Fitting a nanobody to tubulin-specific chaperone A

A binder at this site must cover nonpolar side chains while accommodating the charged and polar groups among them, all on the surface of helices. The target is tubulin-specific chaperone A from Tilletia, and the binder is a nanobody. Every structure and outcome here is a model's prediction, untested by experiment.

Target: MSNPILFEASSVGAQAANEAFDAYQHTLNKDADRLDHAEAKSQLIRKVRLIVDAAIDRFQEQNDDIVSPDARKEARTVAEEAVVTLLDSEGVRDLQATS

Starting nanobody: QVQLQESGGGLVQAGGSLTLSCAVSGLIFSNTIVGWFRQAPGKEREFVAAIFNDDDRTYYTDSVKGRFTISRDNAKNTVFLQMNSLKPEDTAVYYCAAIDLVRYYSGNRNYNLDYWGQGTQVTVSS

Co-folded model of the target and the binder:
């Protein structure tokens, strides 16, 4: 009955943020960037929220339990925190590294 | 490279206490959400507790509220689960899991940000 989806929803949030940021960063790295930075950041945040909400909606459809408003809020918060962290690292992420 | 190492499991009498540790390496610990899960024989793995990377927000499954406390020591890159008032139904293998908020040093297109330890057995005798 009760479902520990808080952690799973948070994982979805983190993954959504990283996927969206990779696309954003790839665009910056390919162009000599004259992007409208404020608009690009807004688009990044909107895309992440859409992905998180869609994933939560699907999870609710697949289970008999309802994702609580608190769990959905935490997933969105995690995604926003991840985006801020990624933006503060100023492109530290690099596609060439592997363990 | 990323490792989650659980320790502190063992055999304890009902009503007793035990502290589990999860040492995290290979991640930027301040960007990591850590949770504890458990799996009893023949049952699905279930969520126990989590501690978030900012402001140390914590969450617990209902059956452990008031008895278990999750905490973090950033200097040791370690998360703790203090388990008090243990009951036989708490018997399980306990796993720590981590969510990395950022894919630091990943060069692959693998977007799996979840990492799991190998587990530590907790047995509560009546």
């Amino acid at each position: 009955m009760s479902n520990p989806i808080l952690f799973e929803a948070s994982s979805v949030g983190a993954q959504a943020a990283n996927e969206a940021f990779d696309a954003y960063q790839h665009t910056l790295n390919k162009d000599a960037d004259r992007l409208d930075h404020a608009e690009a950041k807004s688009q990044l945040i909107r895309k992440v929220r859409l992905i998180v909400d869609a994933a939560i909606d699907r999870f609710q459809e697949q289970n008999d339990d309802i994702v609580s408003p608190d769990a959905r809020k935490e997933a969105r918060t995690v995604a926003e925190e991840a985006v801020v962290t990624l933006l503060d690292s100023e492109g530290v992420r690099d596609l060439q590294a592997t363990s | 490279q990323v490792q989650l190492q659980e320790s502190g499991g063992g055999l304890v009498q009902a009503g007793g206490s035990l502290t589990l540790s999860c040492a995290v390496s290979g991640l930027i610990f301040s960007n990591t959400i850590v949770g504890w899960f458990r799996q009893a024989p023949g049952k699905e793995r279930e969520f126990v507790a989590a501690i978030f990377n900012d402001d140390d927000r914590t969450y617990y499954t209902d059956s452990v509220k008031g008895r278990f406390t999750i905490s973090r020591d950033n200097a040791k890159n370690t998360v703790f689960l203090q388990m008090n008032s243990l009951k036989p139904e708490d018997t399980a293998v306990y796993y720590c899991a981590a969510i990395d908020l950022v894919r630091y040093y990943s060069g692959n297109r693998n977007y799996n940000l979840d990492y799991w330890g190998q587990g530590t057995q907790v047995t509560v005798s009546s």

Numbering runs sequentially along each chain and follows no antibody scheme. Replacements are always in the nanobody, and the residues they touch belong to the target. Each variant is compared with the parent sequence, the best design so far.

Problem. Ala50 in CDR2 grazes target Phe7, and Val102 in CDR3 rests on Thr85 and Leu86. What does Ala50Asn/Val102Ser do?

Solution. Predicted affinity decreases sharply, and the variant cannot be placed reliably. Both replacements put polar groups beside nonpolar surface, a plausible cost.

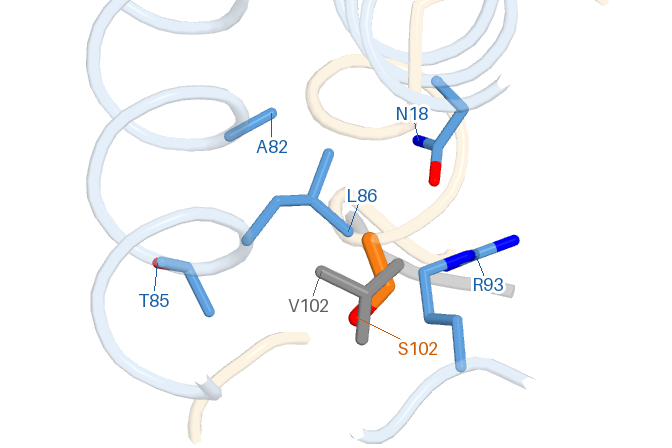
Val102Ser overlaid on the parent pose near target Thr85 and Leu86, with the old side chain gray, the new one orange and target residues blue. Dashes in these pictures mark polar contacts in a single prediction; the text follows the consensus of the predictions, so the two can differ.

Problem. In CDR3, Asp100 brushes target Ala14. Arg103 lies against Asn18, forms a salt bridge with Asp22 and makes a backbone hydrogen bond to Arg93. How does Asp100Asn/Arg103Pro fare?

Solution. The pair is computed to be unfavorable, with no dependable pose. Proline restricts the backbone and lacks an amide hydrogen, so it may distort the loop.

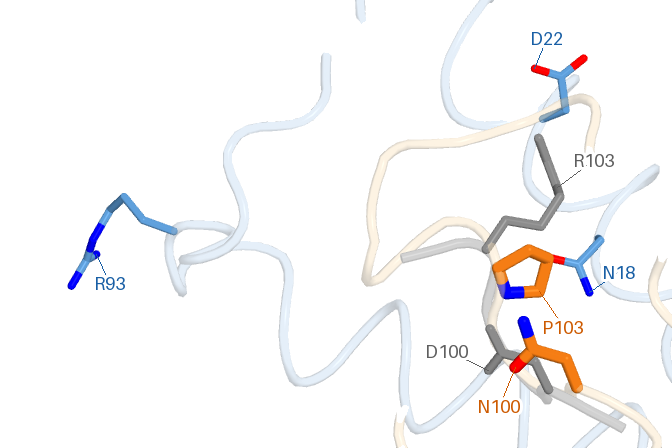
Arg103Pro and Asp100Asn, with target Asn18, Asp22 and Arg93.

Problem. Asn53 in CDR2 just reaches target Glu81, while Tyr104 in CDR3 has no lasting contact. What follows from Asn53Asp/Tyr104Ser?

Solution. This is expected to hurt greatly, and the binding mode becomes uncertain. Asp53 may be repelled by Glu81, though loss of the tyrosine could also matter.

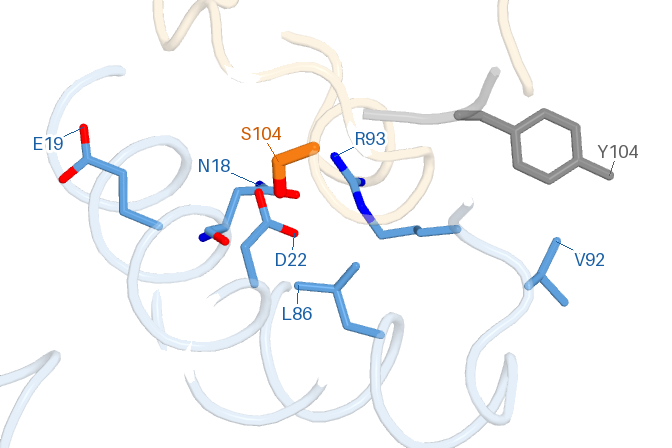
Tyr104Ser overlaid on the parent pose, with target Asn18, Leu86 and Arg93.

Problem. Tyr59 in CDR2 contacts target Leu6 and hydrogen-bonds to Glu74. In CDR3, Leu101 meets Ala82 and makes a backbone hydrogen bond to Asn18, while Tyr105 skims target Ala97 and Thr98. What about Tyr59Ile/Leu101Tyr/Tyr105Trp?

Solution. Predicted affinity falls steeply, and no trustworthy complex emerges. Isoleucine cannot supply the hydroxyl for Glu74, and the larger rings may crowd the interface.

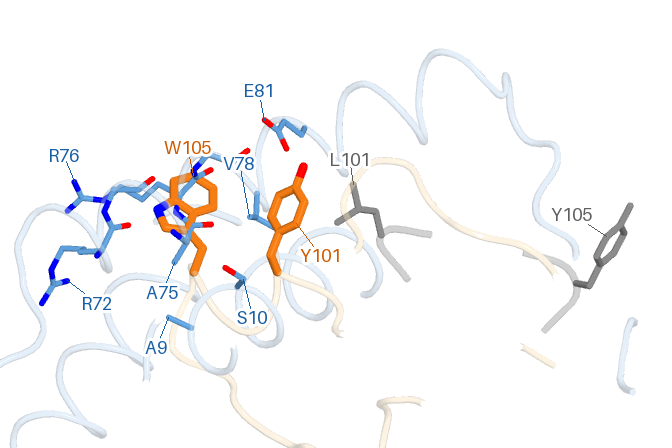
Leu101Tyr and Tyr105Trp overlaid on the parent pose, with target Thr77, Val78 and Glu81.

Problem. In CDR1, Asn31 lightly touches target Thr85 and Gly35 lightly touches Phe7. Asn108 in CDR3 has no steady partner. What is the effect of Asn31Asp/Gly35Arg/Asn108Arg?

Solution. It is computed to be highly unfavorable, leaving the pose unresolved. One suspect is the long, charged arginine in the small space glycine leaves beside Phe7.

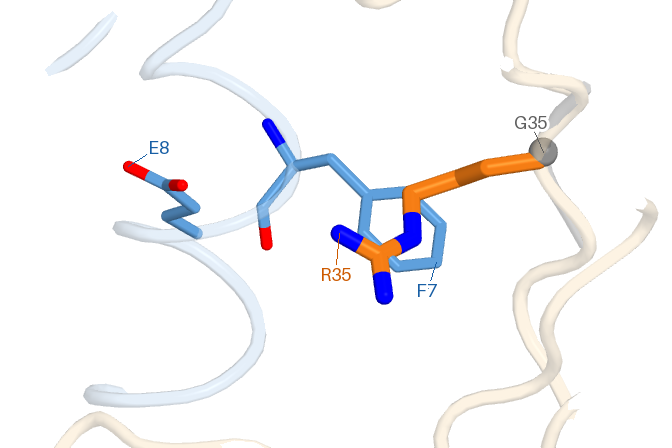
Gly35Arg overlaid on the parent pose, with target Phe7 and Glu8.

Problem. Ile99 in CDR3 covers target Phe7, Ser10 and Ser11. Tyr105 is peripheral, and Asn108 has no stable contact. How does Ile99Val/Tyr105Asn/Asn108Thr compare?

Solution. A large decrease in affinity is predicted, without a reliable structure. Valine is one carbon smaller and may leave a gap, but the other replacements could equally alter the loop.

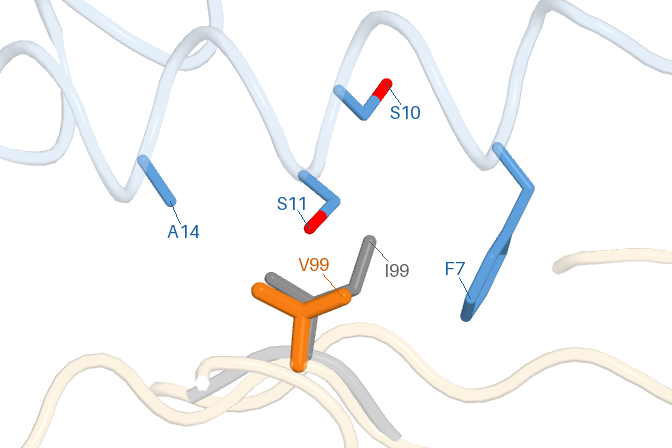
Ile99Val overlaid on the parent pose, with target Phe7, Ser10 and Ser11.

Problem. Ile33 in CDR1 sits against target Phe7 and Val78, Phe52 in CDR2 spans Leu6, Ser10 and Val78, and Asn31 grazes Thr85. What does Asn31Leu/Ile33Trp/Phe52Gly do?

Solution. It is expected to hurt badly, and the nanobody finds no clear position. Glycine probably leaves a nonpolar hollow that a tryptophan anchored elsewhere cannot fill.

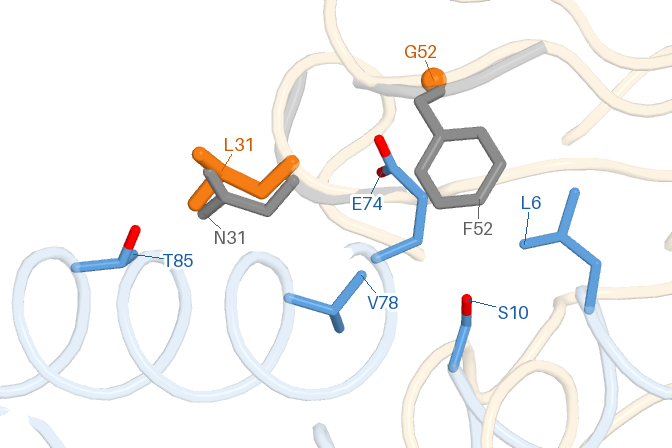
Phe52Gly and Asn31Leu overlaid on the parent pose, with target Leu6, Val78 and Thr85.

Problem. In CDR3, Arg103 engages target Asn18, Asp22 and Arg93, and Ser106 has no steady contact. Tyr111 lies against Glu19 and makes a backbone hydrogen bond to Gln15. What follows from Arg103Leu/Ser106Asn/Tyr111Phe?

Solution. Predicted affinity drops markedly, and the pose is doubtful. Leucine and phenylalanine both remove polar groups, which may suit this polar stretch of helix poorly.

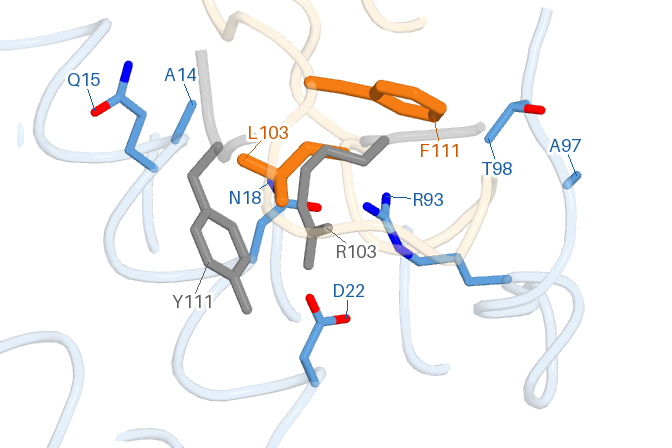
Tyr111Phe and Arg103Leu overlaid on the parent pose, with target Gln15, Asn18 and Asp22.

Problem. Asn53 makes slight contact with target Glu81, and Val102 rests on Thr85 and Leu86. How does Asn53Ser/Val102Ile fare?

Solution. The pair is computed to be very unfavorable, with no credible placement. Both replacements are conservative, and the contacts do not explain so large a loss.

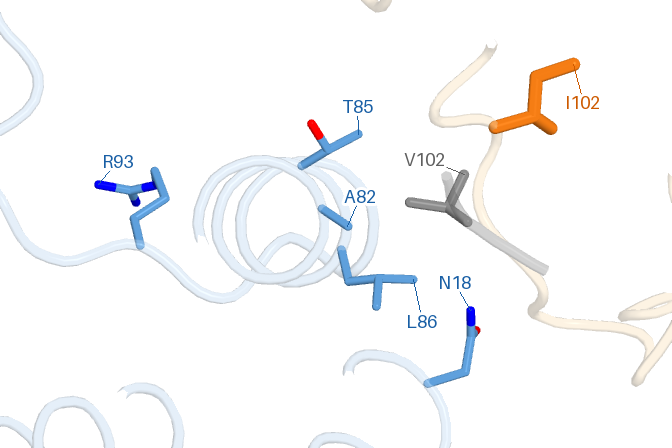
Val102Ile, with target Ala82, Thr85 and Leu86.

Problem. Arg57 in CDR2 forms salt bridges with target Glu74 and Glu81, while Tyr111 meets Gln15 and Glu19. What about Arg57Tyr/Tyr111Phe?

Solution. A large loss of affinity is predicted, and the complex is poorly defined. Neutral tyrosine cannot balance the glutamates, a likely cause, although Phe111 may contribute.

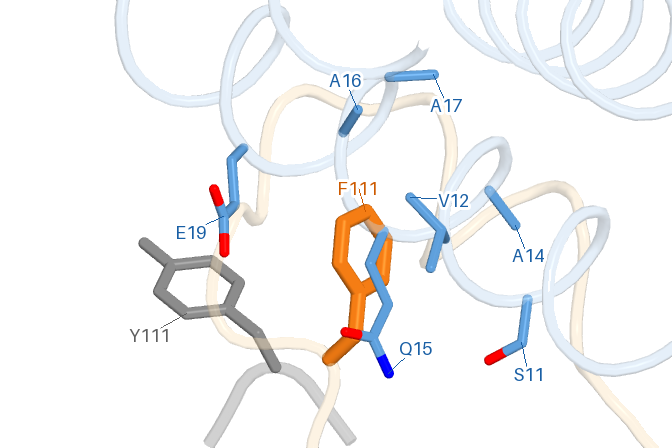
Tyr111Phe overlaid on the parent pose, with target Gln15 and Glu19.

Problem. In CDR3, Leu101 contacts target Asn18 and Ala82, Arg103 engages Asn18, Asp22 and Arg93, and Asp114 hydrogen-bonds to Ser11. What is the effect of Leu101Ile/Arg103Ser/Asp114Leu?

Solution. Predicted affinity increases, and this variant becomes the parent sequence. Ile101 keeps the backbone hydrogen bond to Asn18 and now touches Val78 and Glu81 as well as Ala82. Ser103 makes a backbone hydrogen bond to Asn18, and Leu114 trades Ser11 for Phe7. Nanobody Val102 gains contact with Ala82, while Leu113 loses Gln15. A closer fit around Ala82 may explain the gain, though no replacement is isolated. The salt bridge from position 103 evidently is dispensable here.

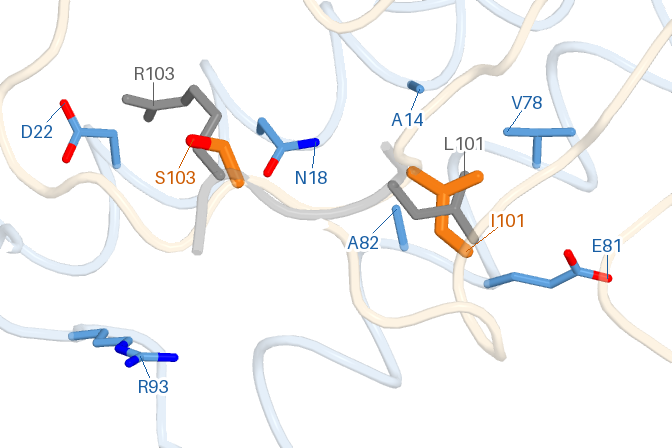
Leu101Ile and Arg103Ser, with target Asn18, Asp22, Val78, Glu81 and Ala82.

Problem. Asp54 in CDR2 sits close to target Glu81, and Leu114 leans on Phe7. What does Asp54Lys/Leu114Asp do?

Solution. It is expected to help greatly, and both replacements pass into the new parent sequence. Lys54 lies against Glu81, and the restored Asp114 regains its hydrogen bond to Ser11. Lysine forms no salt bridge in the model, so relief of repulsion between two acids is a plausible reason. The recovered hydrogen bond may share the credit.

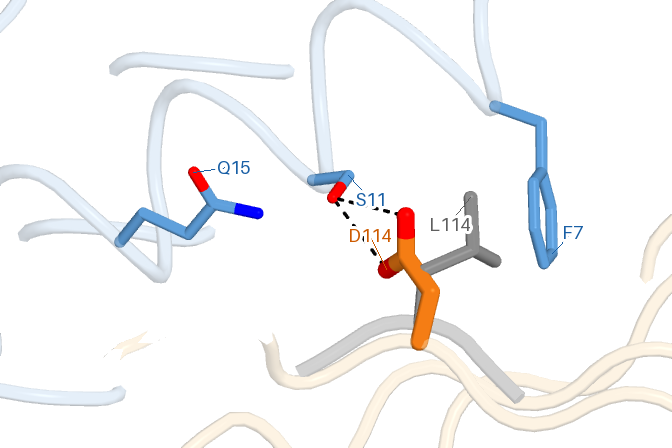
Leu114Asp, with target Phe7, Ser11 and Gln15.

Problem. Asn53 brushes target Glu81, Arg57 bridges Glu74 and Glu81, and Ile99 covers Phe7, Ser10 and Ser11. How does Asn53Tyr/Arg57Lys/Ile99Leu compare?

Solution. The computed effect is strongly unfavorable, with no reliable pose. Lysine keeps the charge but may not span two carboxylates as arginine's broad guanidinium does. Leucine's different branching or tyrosine's bulk could also interfere.

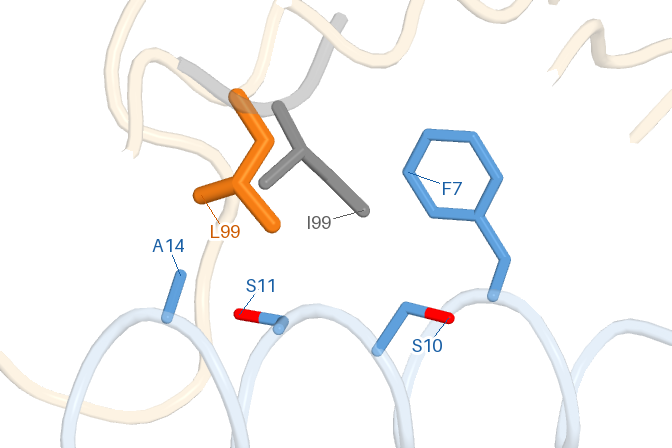
Ile99Leu, with target Phe7, Ser10, Ser11 and Ala14.

Problem. Phe52 spans target Leu6, Ser10 and Val78, Lys54 meets Glu81, and Tyr59 touches Leu6 and hydrogen-bonds to Glu74. What follows from Phe52Leu/Lys54Asp/Tyr59Phe?

Solution. Predicted affinity decreases sharply, and the binding mode is unclear. A smaller side chain at 52, an acid returned beside Glu81 and a missing hydroxyl at 59 could each contribute.

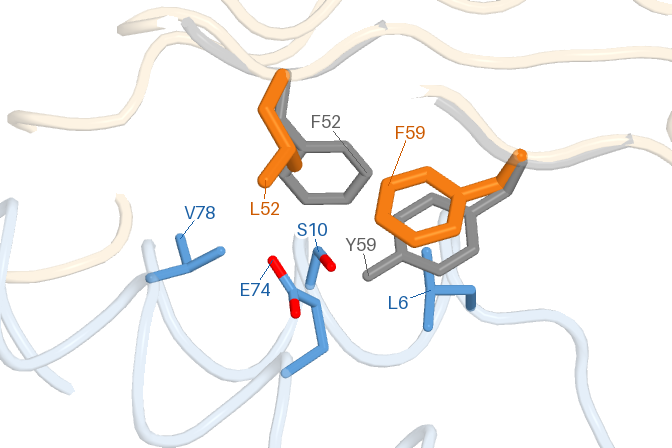
Tyr59Phe and Phe52Leu overlaid on the parent pose, with target Leu6, Glu74 and Val78.

Problem. Ile33 contacts target Phe7 and Val78, Tyr59 meets Leu6 and Glu74, and Ser103 hydrogen-bonds to Asn18. What about Ile33Ala/Tyr59Asp/Ser103Asn?

Solution. This is expected to hurt severely, and the variant cannot be positioned with confidence. Alanine probably leaves nonpolar surface uncovered, and Asp59 would bring a like charge toward Glu74.

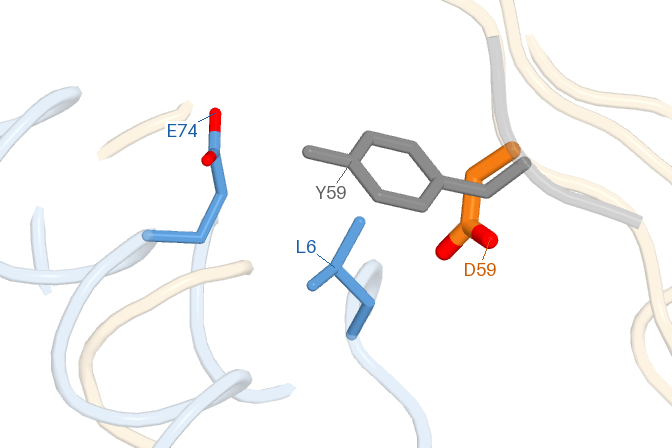
Tyr59Asp overlaid on the parent pose, with target Leu6 and Glu74.

Problem. Val34 in CDR1 grazes target Phe7, and Arg57 pairs with Glu74 and Glu81. How does Val34Asn/Arg57Tyr fare?

Solution. Predicted affinity decreases. Asn34 still grazes Phe7, but Tyr57 finds no steady partner. Nanobody Phe52 loses Ser10 and Val78, and Tyr59 loses its hydrogen bond to Glu74. New contacts from Phe47 and Tyr59 to target Asn3, and an Asn53 hydrogen bond to Glu81, apparently fail to compensate. The pattern suggests that the salt bridges help seat CDR2, although Asn34 may play a part.

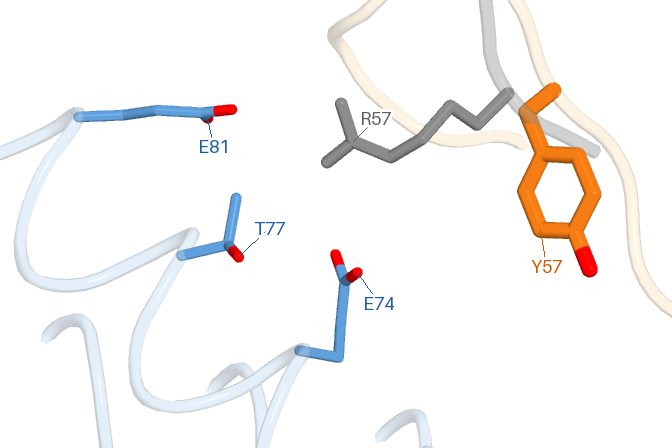
Arg57Tyr, with target Glu74, Thr77 and Glu81.

The best design overall carries Asp54Lys/Leu101Ile/Arg103Ser. Its predicted affinity is far above that of the start, and its modelled interface is moderately confident.

Final nanobody: QVQLQESGGGLVQAGGSLTLSCAVSGLIFSNTIVGWFRQAPGKEREFVAAIFNKDDRTYYTDSVKGRFTISRDNAKNTVFLQMNSLKPEDTAVYYCAAIDIVSYYSGNRNYNLDYWGQGTQVTVSS

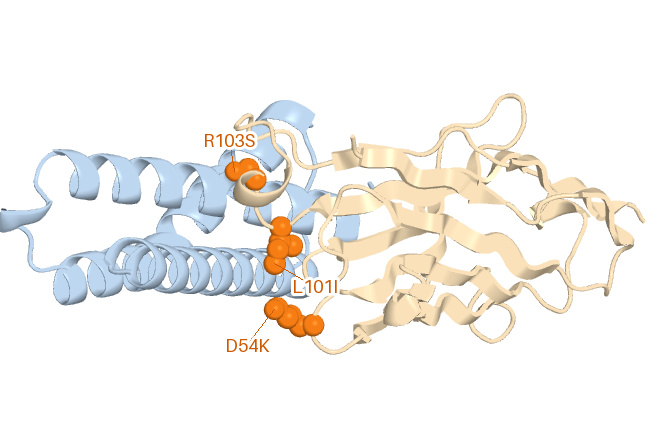
The final complex, with the target pale blue, the nanobody pale orange and side chains that differ from the start as orange spheres.

The predictions favor close nonpolar cover for target Leu6, Phe7 and Val78, supplied chiefly by nanobody Ile33, Phe52 and Ile99, with framework Phe37 and Phe47 also meeting Phe7. Branched Ile101 and Val102 suit the surface formed by Ala82, Thr85 and Leu86. Facing target Glu74 and Glu81, the favored arrangement is Arg57 for salt bridges, Tyr59 for a hydrogen bond and lysine at 54.

Along the polar edge, nanobody Ser103 bonds to target Asn18, Asp114 to Ser11 and Tyr111 to Gln15 through a backbone bond. In the final model, Tyr104 also hydrogen-bonds to target Arg93, and Arg109 pairs with Asp22. The predictions argue against acids facing the two glutamates, losing Arg57, and resizing the side chains around Phe7 and Val78. Because every variant combines replacements, these preferences remain inferences for any single position.